# Mutations in a minibinder against a putative transcriptional regulator

The target was a putative transcriptional regulator from Actinomycetota, or possibly one domain of it.

Target sequence: MGGQSLRGKLLIAAPVLQDYFRRSVVLVVEHGAEGALGVILNRPSDVRVADAVPALAELGFGDEQLFIGGPVQPTAVIALGEFGDPEEASSIVVGTLGVLDPERPPTSLARIRVYAGYAGWAPGQLERELEQEAWIVEAASPEDPFLDGDLWRVVLRRKGGPYALLATMPSDPALN

Starting binder sequence: SRGGPPSIEEQIVEEFARYAEYLRRKIAEAKEAGRYRRKYDRNARKAKRLPRLLSDPSAYEEAAEFLAEEAARQ

Folding the sequences together gives this model.
């Protein structure tokens, strides 16, 4: 934990984030002295896993939708799954949700989400962005990658208070 | 503002201030067009209520209900 690790937390884009990360929900997969790594949970693509990641298609996940996990290394693949046996995960992020180990085919996997690319933070960068009020922090649930609907709104409503008010904001005020 | 980066709550207030300004512009467009009376009334109510509701944290749930009602009418 390193005392202040945000591993297993959500970073919910605050209103100040108007660029690439606008309205994103990022699950923090790693966070420590060397920086942080996360995946954007709410950026689906129209690409299927079979077309992008043949190895996962061979494991039976070819029909799964590919998600865009972030702007870094857009051809890198991170797969998150719900593991029945946590020893099969490369690492556990929150509860039963962990990272698939490409060298260890899973035998107890209930669901997966496959991400192309990731969000990366240099050492100290995430901490500075938090000081600048760029992210709203919330505990993650293992089901968060699999929830239907507008995830940004869903997790803000779950957090409550003024965040539930923010969740009512139209996605593009000019279109309302 | 305190001079540092705006707090999350200040950012929320600013987002709704921008939305209120957008609504005022839509009201002006409707008046210029002379047509969309129902939409004008809705926008006028939003423009009048939002600053008061957003200035009082105890009213946040009322503000959320108001906005959810207006979104549902869209």
């Amino acid at each position: 934990m390193g005392g202040q690790s945000l591993r297993g937390k959500l970073l919910i884009a605050a209103p100040v984030l108007q660029d690439y990360f606008r309205r994103s929900v990022v699950l923090v997969v790693e966070h420590g002295a060397e920086g942080a790594l996360g995946v954007i949970l709410n950026r689906p693509s129209d690409v299927r896993v079979a077309d992008a990641v043949p190895a996962l298609a061979e494991l039976g996940f070819g029909d799964e939708q590919l998600f865009i996990g972030g702007p870094v290394q857009p051809t890198a693949v991170i797969a998150l799954g719900e593991f029945g046996d946590p020893e099969e995960a490369s690492s556990i992020v929150v509860g039963t949700l962990g990272v698939l180990d490409p060298e260890r085919p899973p035998t107890s996997l209930a669901r997966i989400r496959v991400y192309a690319g990731y969000a990366g933070w240099a050492p100290g960068q995430l901490e500075r962005e938090l000081e600048q009020e760029a992210w709203i922090v919330e505990a993650a649930s293992p089901e968060d990658p699999f929830l239907d609907g507008d995830l940004w709104r869903v997790v803000l409503r779950r957090k409550g208070g003024p965040y539930a008010l923010l969740a009512t904001m139209p996605s593009d005020p000019a279109l309302n | 503002s305190r001079g540092g980066p705006p707090s999350i709550e200040e950012q929320i207030v600013e987002e709704f201030a921008r939305y209120a300004e957008y609504l005022r512009r839509k009201i002006a467009e409707a008046k210029e067009a002379g047509r969309y009376r129902r939409k004008y009334d809705r926008n006028a109510r939003k423009a009048k209520r939002l600053p008061r509701l957003l200035s009082d944290p105890s009213a946040y749930e009322e503000a959320a209900e108001f906005l959810a009602e207006e979104a549902a009418r869209q």

All structures and effects on binding were computed rather than measured, each outcome reflecting how a predictive model judged the interface.

In the first round, the binder mutations Ser7Ile/Ala63Ser were predicted to weaken binding relative to the starting design, which remained the reference. Ser7, in the loop before helix 1, had grazed the target's Glu133, while Ala63 in helix 3 had rested on the target's Leu165. The variant could not be placed reliably on the target. A hydroxyl may be unwelcome beside that leucine, but the two mutations were not tested separately.

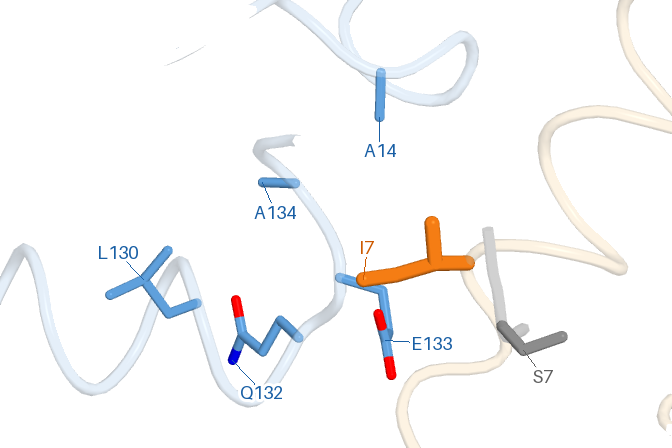
Ser7Ile is overlaid on the earlier pose near target Gln132 and Glu133, with the old side chain gray, the new one orange and target residues blue. These views use one predicted model apiece and draw its polar contacts as dashes; the discussion ignores those that don't recur across predictions.

Ile12Ser, in helix 1, was predicted to weaken binding. The isoleucine had lain against the target's Pro162 and Leu166, and with serine no dependable pose emerged. A small polar side chain probably could not cover this nonpolar patch.

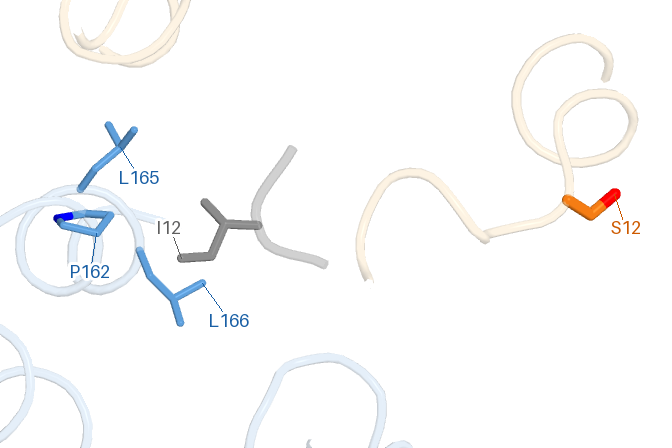
Ile12Ser is overlaid on the earlier pose beside target Pro162, Leu165 and Leu166.

The next mutation, Arg49Glu, was predicted to strengthen binding and entered the reference. Neither side chain at this helix 2 position kept a steady contact with the target, so the contacts do not explain the gain. One possibility is that an acid eased repulsion in a stretch of the binder crowded with arginine and lysine.

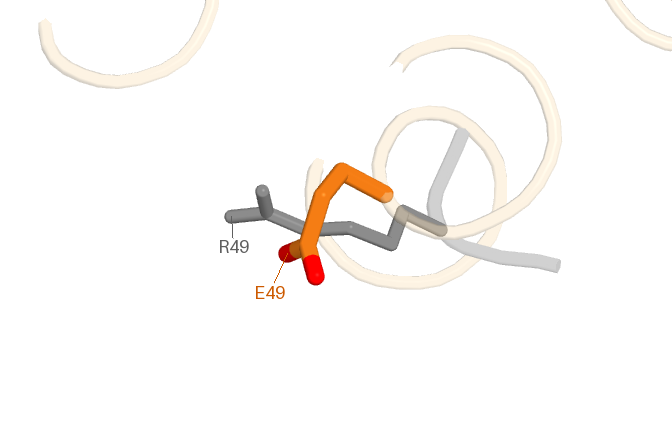
Arg49Glu is shown with no target residue close enough to draw.

Pro6Leu left predicted binding essentially unchanged and was not kept. In the binder's opening loop, proline and leucine alike only brushed the target's Glu133, whose charged side chain offers little to a larger hydrocarbon.

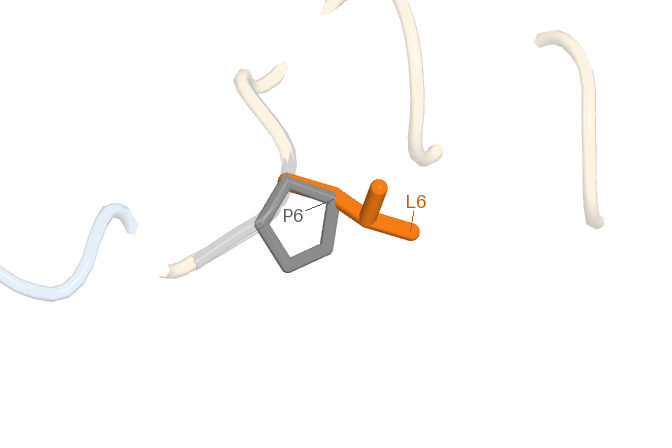
Pro6Leu appears without any target residue in drawing range.

With Tyr22Phe/Pro57Glu, binding was predicted to weaken, and the pair was dropped. Tyr22 in helix 1 had touched the target's Ala174, Leu175 and Asn176, whereas phenylalanine kept only Leu175. The binder's Ile12 also lost contact with target Leu165. Loop position 57 had no lasting target contact in either form. The cost could have come from the missing hydroxyl or from a loop loosened by losing its proline.

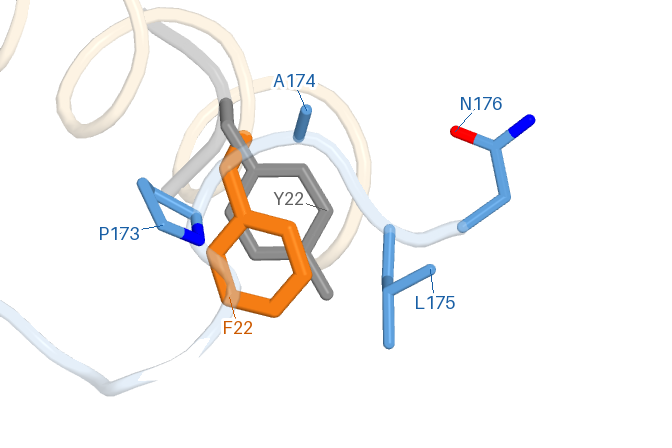
Tyr22Phe is shown with target Pro173, Ala174, Leu175 and Asn176.

Pro6Arg made no appreciable difference to predicted binding, so the reference stood. Arginine could in principle pair with the target's Glu133, but it only skimmed that residue, as proline had. The binder's Pro5 gained a contact with Glu133, to no evident benefit.

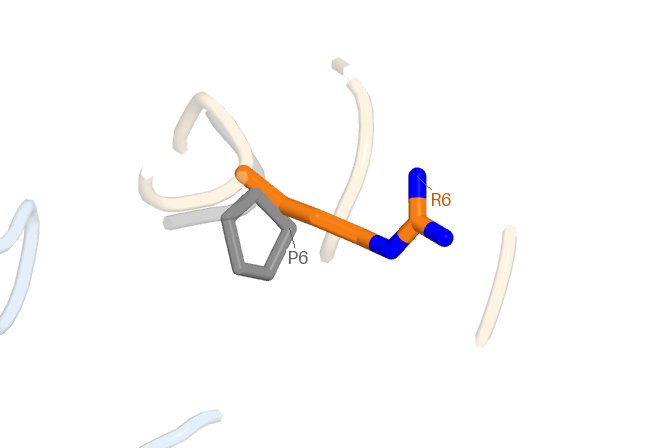
Pro6Arg is shown with no target residue near enough to include.

In round seven, Leu54Phe was predicted to weaken binding. This helix 2 leucine had scarcely reached the target's Leu165, while the ring settled against both Pro162 and Leu165, and the binder's Tyr60 picked up target Gly161. On helix 1, however, Ile8 lost target Tyr163 and Ile12 lost Leu165. The bulkier residue may have won its contacts by disturbing the seating of that helix.

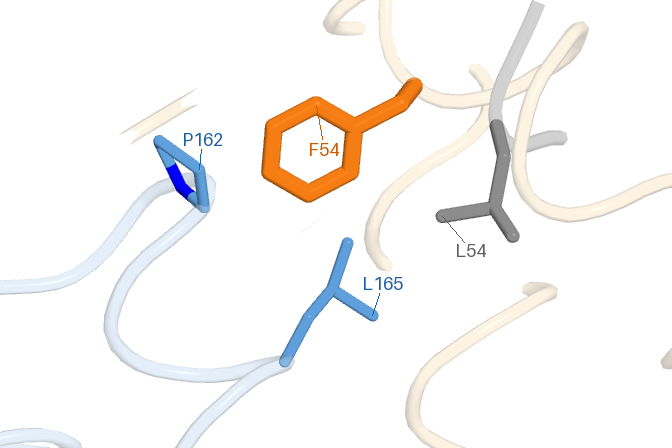
Leu54Phe is shown by target Pro162 and Leu165, with the old binder overlaid on the new pose.

Phe16Asp was predicted to weaken binding severely. From the middle of helix 1, the phenylalanine had packed against the target's Leu165 and Met169, and the aspartate variant yielded no trustworthy pose. The likely reason is that a short, charged side chain both gives up the ring's packing and is costly to strip of water beside nonpolar residues.

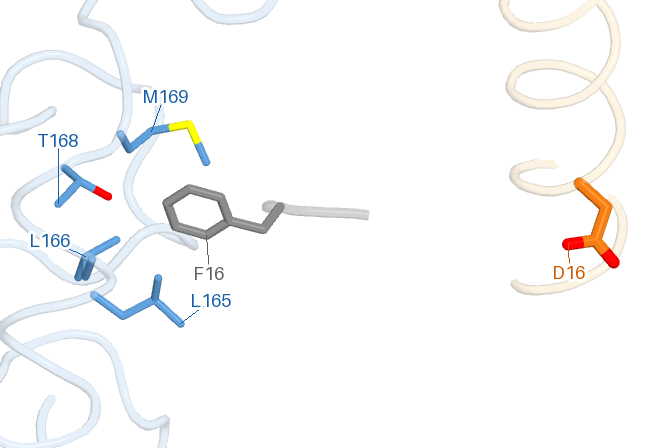
Phe16Asp is overlaid on the earlier pose among target Leu165, Leu166, Thr168 and Met169.

After Leu67Phe, predicted binding was about the same, and leucine was retained. It had touched the target's Thr168 from helix 3, and phenylalanine added Leu165, while the binder's Ile12 lost its own contact with that residue. The site seemed to have room for a ring without rewarding one.

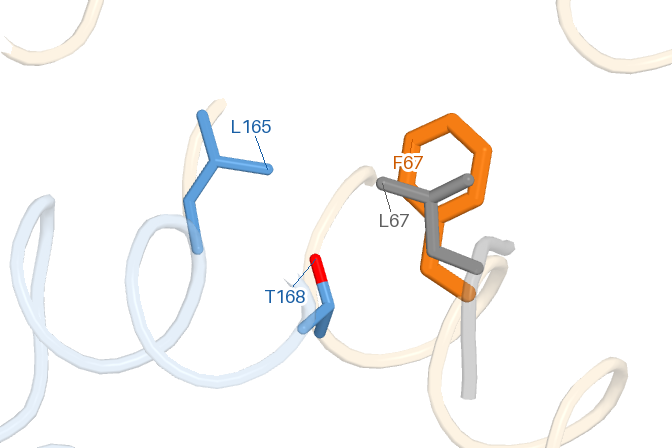
Leu67Phe is shown beside target Leu165 and Thr168.

The double mutation Ala64Leu/Ala68Asp, in helix 3, was predicted to strengthen binding and joined Arg49Glu in the reference. Ala64 had met the target's Ala164 and Leu165, whereas Leu64 met only Ala164, and the binder's Ile12 again lost Leu165. Ala68 had lacked a steady partner, but Asp68 formed a salt bridge with the target's Arg157. This charge pair beside the nonpolar patch is a plausible source of the gain, although neither mutation was tried alone.

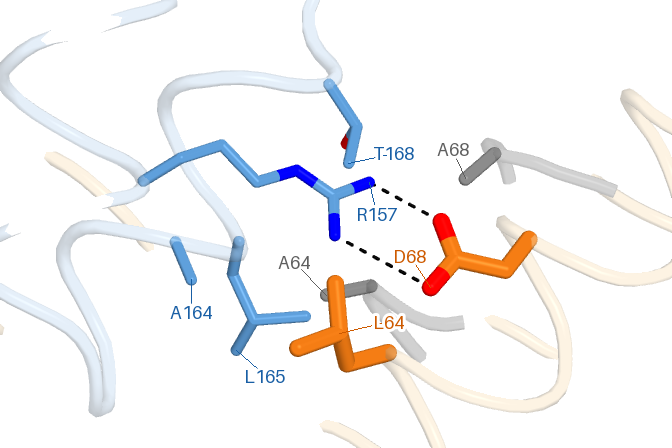
Ala64Leu/Ala68Asp is shown with target Arg157, Ala164, Leu165 and Thr168.

For Ser58Val, the prediction was much weaker binding. Neither residue, in the loop between helices 2 and 3, held a contact with the target. Elsewhere the binder's Leu50 gained target Leu165 and its Tyr60 gained target Gly161, which does not account for so large a loss. The branched valine may have suited the turn into helix 3 poorly.

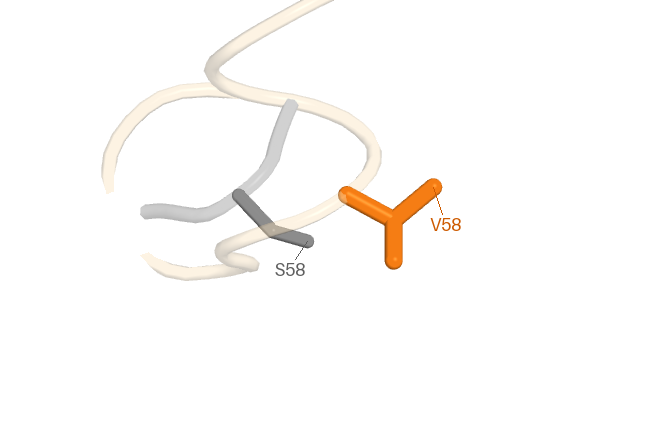
Ser58Val appears with no target residue close enough to draw.

Tried alone, Tyr22Phe had little effect on predicted binding and was not adopted. Tyrosine had rested on the target's Pro173, and phenylalanine touched both Pro173 and Ala174. This casts suspicion on Pro57Glu in round five, though the reference had changed in between.

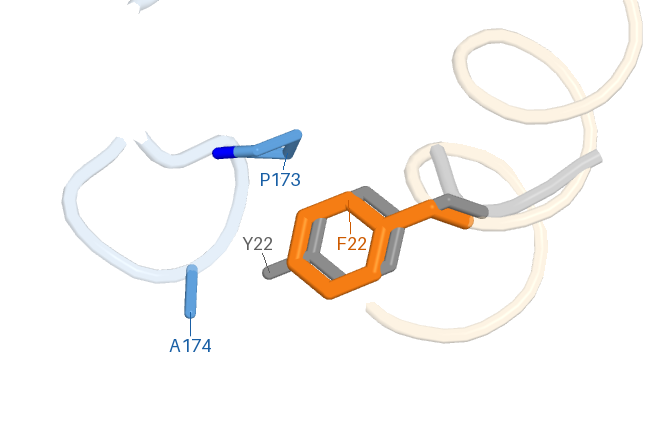
Tyr22Phe is shown next to target Pro173 and Ala174.

Glu15Phe, in helix 1, was predicted to weaken binding. Glutamate had lain against the target's Pro15, but the ring went to Met169 and Pro170 instead. The binder's Tyr19 lost target Met169, its Tyr22 lost target Pro173, and both took up target Leu175. The new ring apparently competed for a surface that Tyr19 already covered.

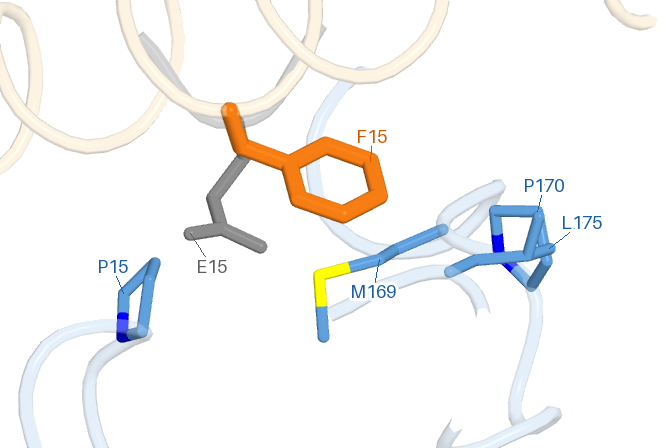
Glu15Phe is shown with target Pro15, Met169, Pro170 and Leu175.

Round fourteen brought Ala30Gly, which was predicted to strengthen binding and was carried forward. This loop position had no steady target contact before or after, yet the pose shifted. The binder's Glu15 gained target Leu166, and Lys46 in helix 2 packed against target Leu165 and hydrogen-bonded to Thr168. In helix 3, Tyr60 left target Pro162 and Leu165, and Leu64 left target Ala164. Glycine's backbone freedom may have let the helices settle differently, drawing helix 2 into the interface.

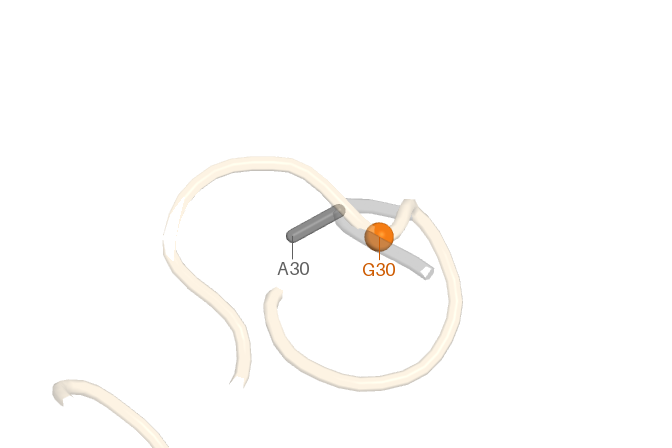
Ala30Gly is shown without any target residue in drawing range.

Binding was predicted to strengthen with Tyr60Ala, which became part of the reference. Since the shift, this helix 3 tyrosine had had no stable partner on the target, and alanine made a glancing contact with the target's Gly161. Removing an idle ring perhaps allowed an easier approach to the target's backbone.

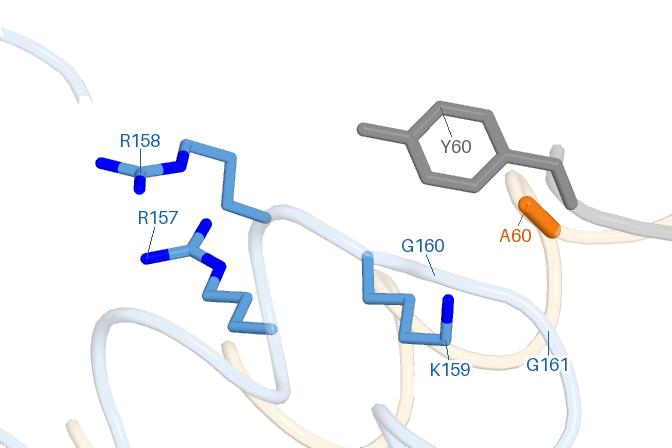
Tyr60Ala is shown beside the target stretch from Arg157 to Gly161.

On this new reference, Tyr22Phe left predicted binding much as it was, and tyrosine stayed. It had packed against the target's Pro173 and hydrogen-bonded to the backbone of Pro173 and Ala174, while phenylalanine simply packed against both. Those hydrogen bonds seemed to add little, as often happens where water can replace them.

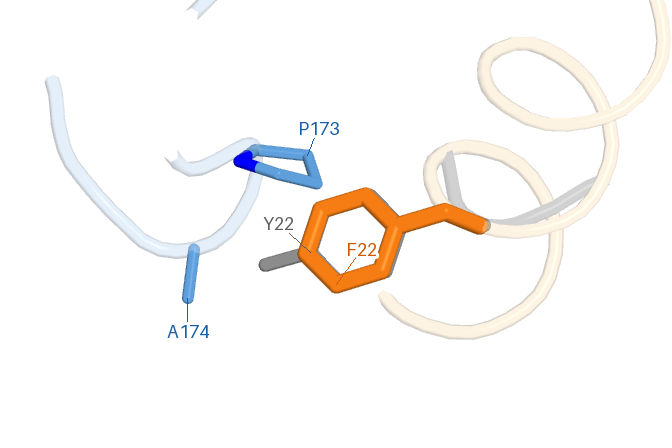
Tyr22Phe appears with target Pro173 and Ala174.

Pro51Leu, in helix 2, was predicted to strengthen binding and was kept. Neither residue made steady contact with the target, but the binder's nearby Glu49 now packed against target Leu165. Proline lacks the amide hydrogen used in helical hydrogen bonding, so leucine may have made the helix more regular and positioned its neighbors better.

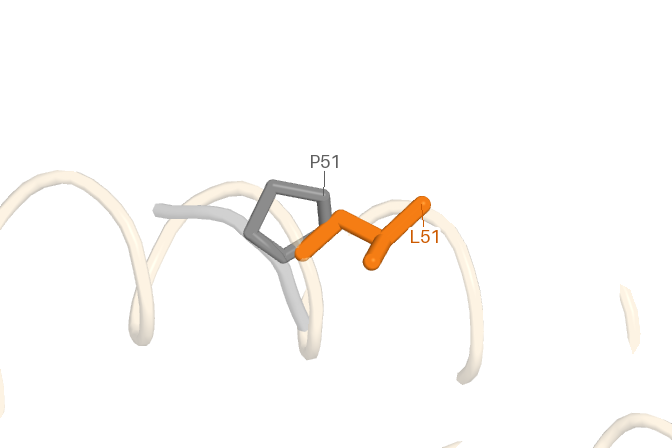
Pro51Leu is shown with no target residue near enough to include.

The best design overall carried Ala30Gly/Arg49Glu/Pro51Leu/Tyr60Ala/Ala64Leu/Ala68Asp. It was predicted to bind far more strongly than the starting design, and its interface was modelled with confidence.

Final binder sequence: SRGGPPSIEEQIVEEFARYAEYLRRKIAEGKEAGRYRRKYDRNARKAKELLRLLSDPSAAEEALEFLDEEAARQ

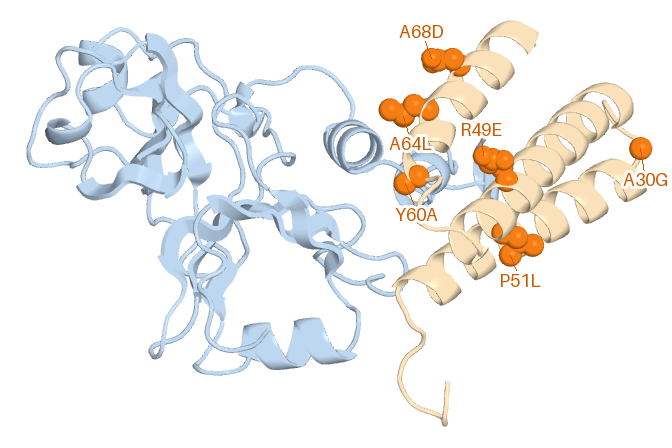
The whole final complex is shown with the target pale blue, the binder pale orange and side chains that differ from the start as orange spheres.

The predictions favored a binder that covers the target's nonpolar Pro162, Leu165, Leu166 and Met169 with hydrophobic side chains. The clearest cases were the aliphatic Ile12 and aromatic Phe16 of helix 1, where small polar or charged replacements fared poorly. On the same helix, glutamate was preferred to phenylalanine at position 15, and either tyrosine or phenylalanine served at 22, against target Pro173. Other helix 1 contacts were never tested by mutation: Ile8 on target Glu133 and Ile136, Gln11 hydrogen-bonding to the backbone of target Val16 and Glu133, and Tyr19 on target Met169, Pro170 and Pro173.

In the favored pose, the binder's Lys46, Glu49, Leu50, Leu53, Phe66 and Leu67 gathered around target Leu165, while Leu64 and the acidic Asp68 met target Arg157. Extra aromatic bulk was disfavored at binder position 54, brought nothing at 67, and was better removed at 60 once the pose had shifted. Away from the interface, the predictions preferred glycine at 30 and leucine at 51 and strongly disfavored valine at 58, which suggests that residues shaping the binder deserve as much care as those touching the target.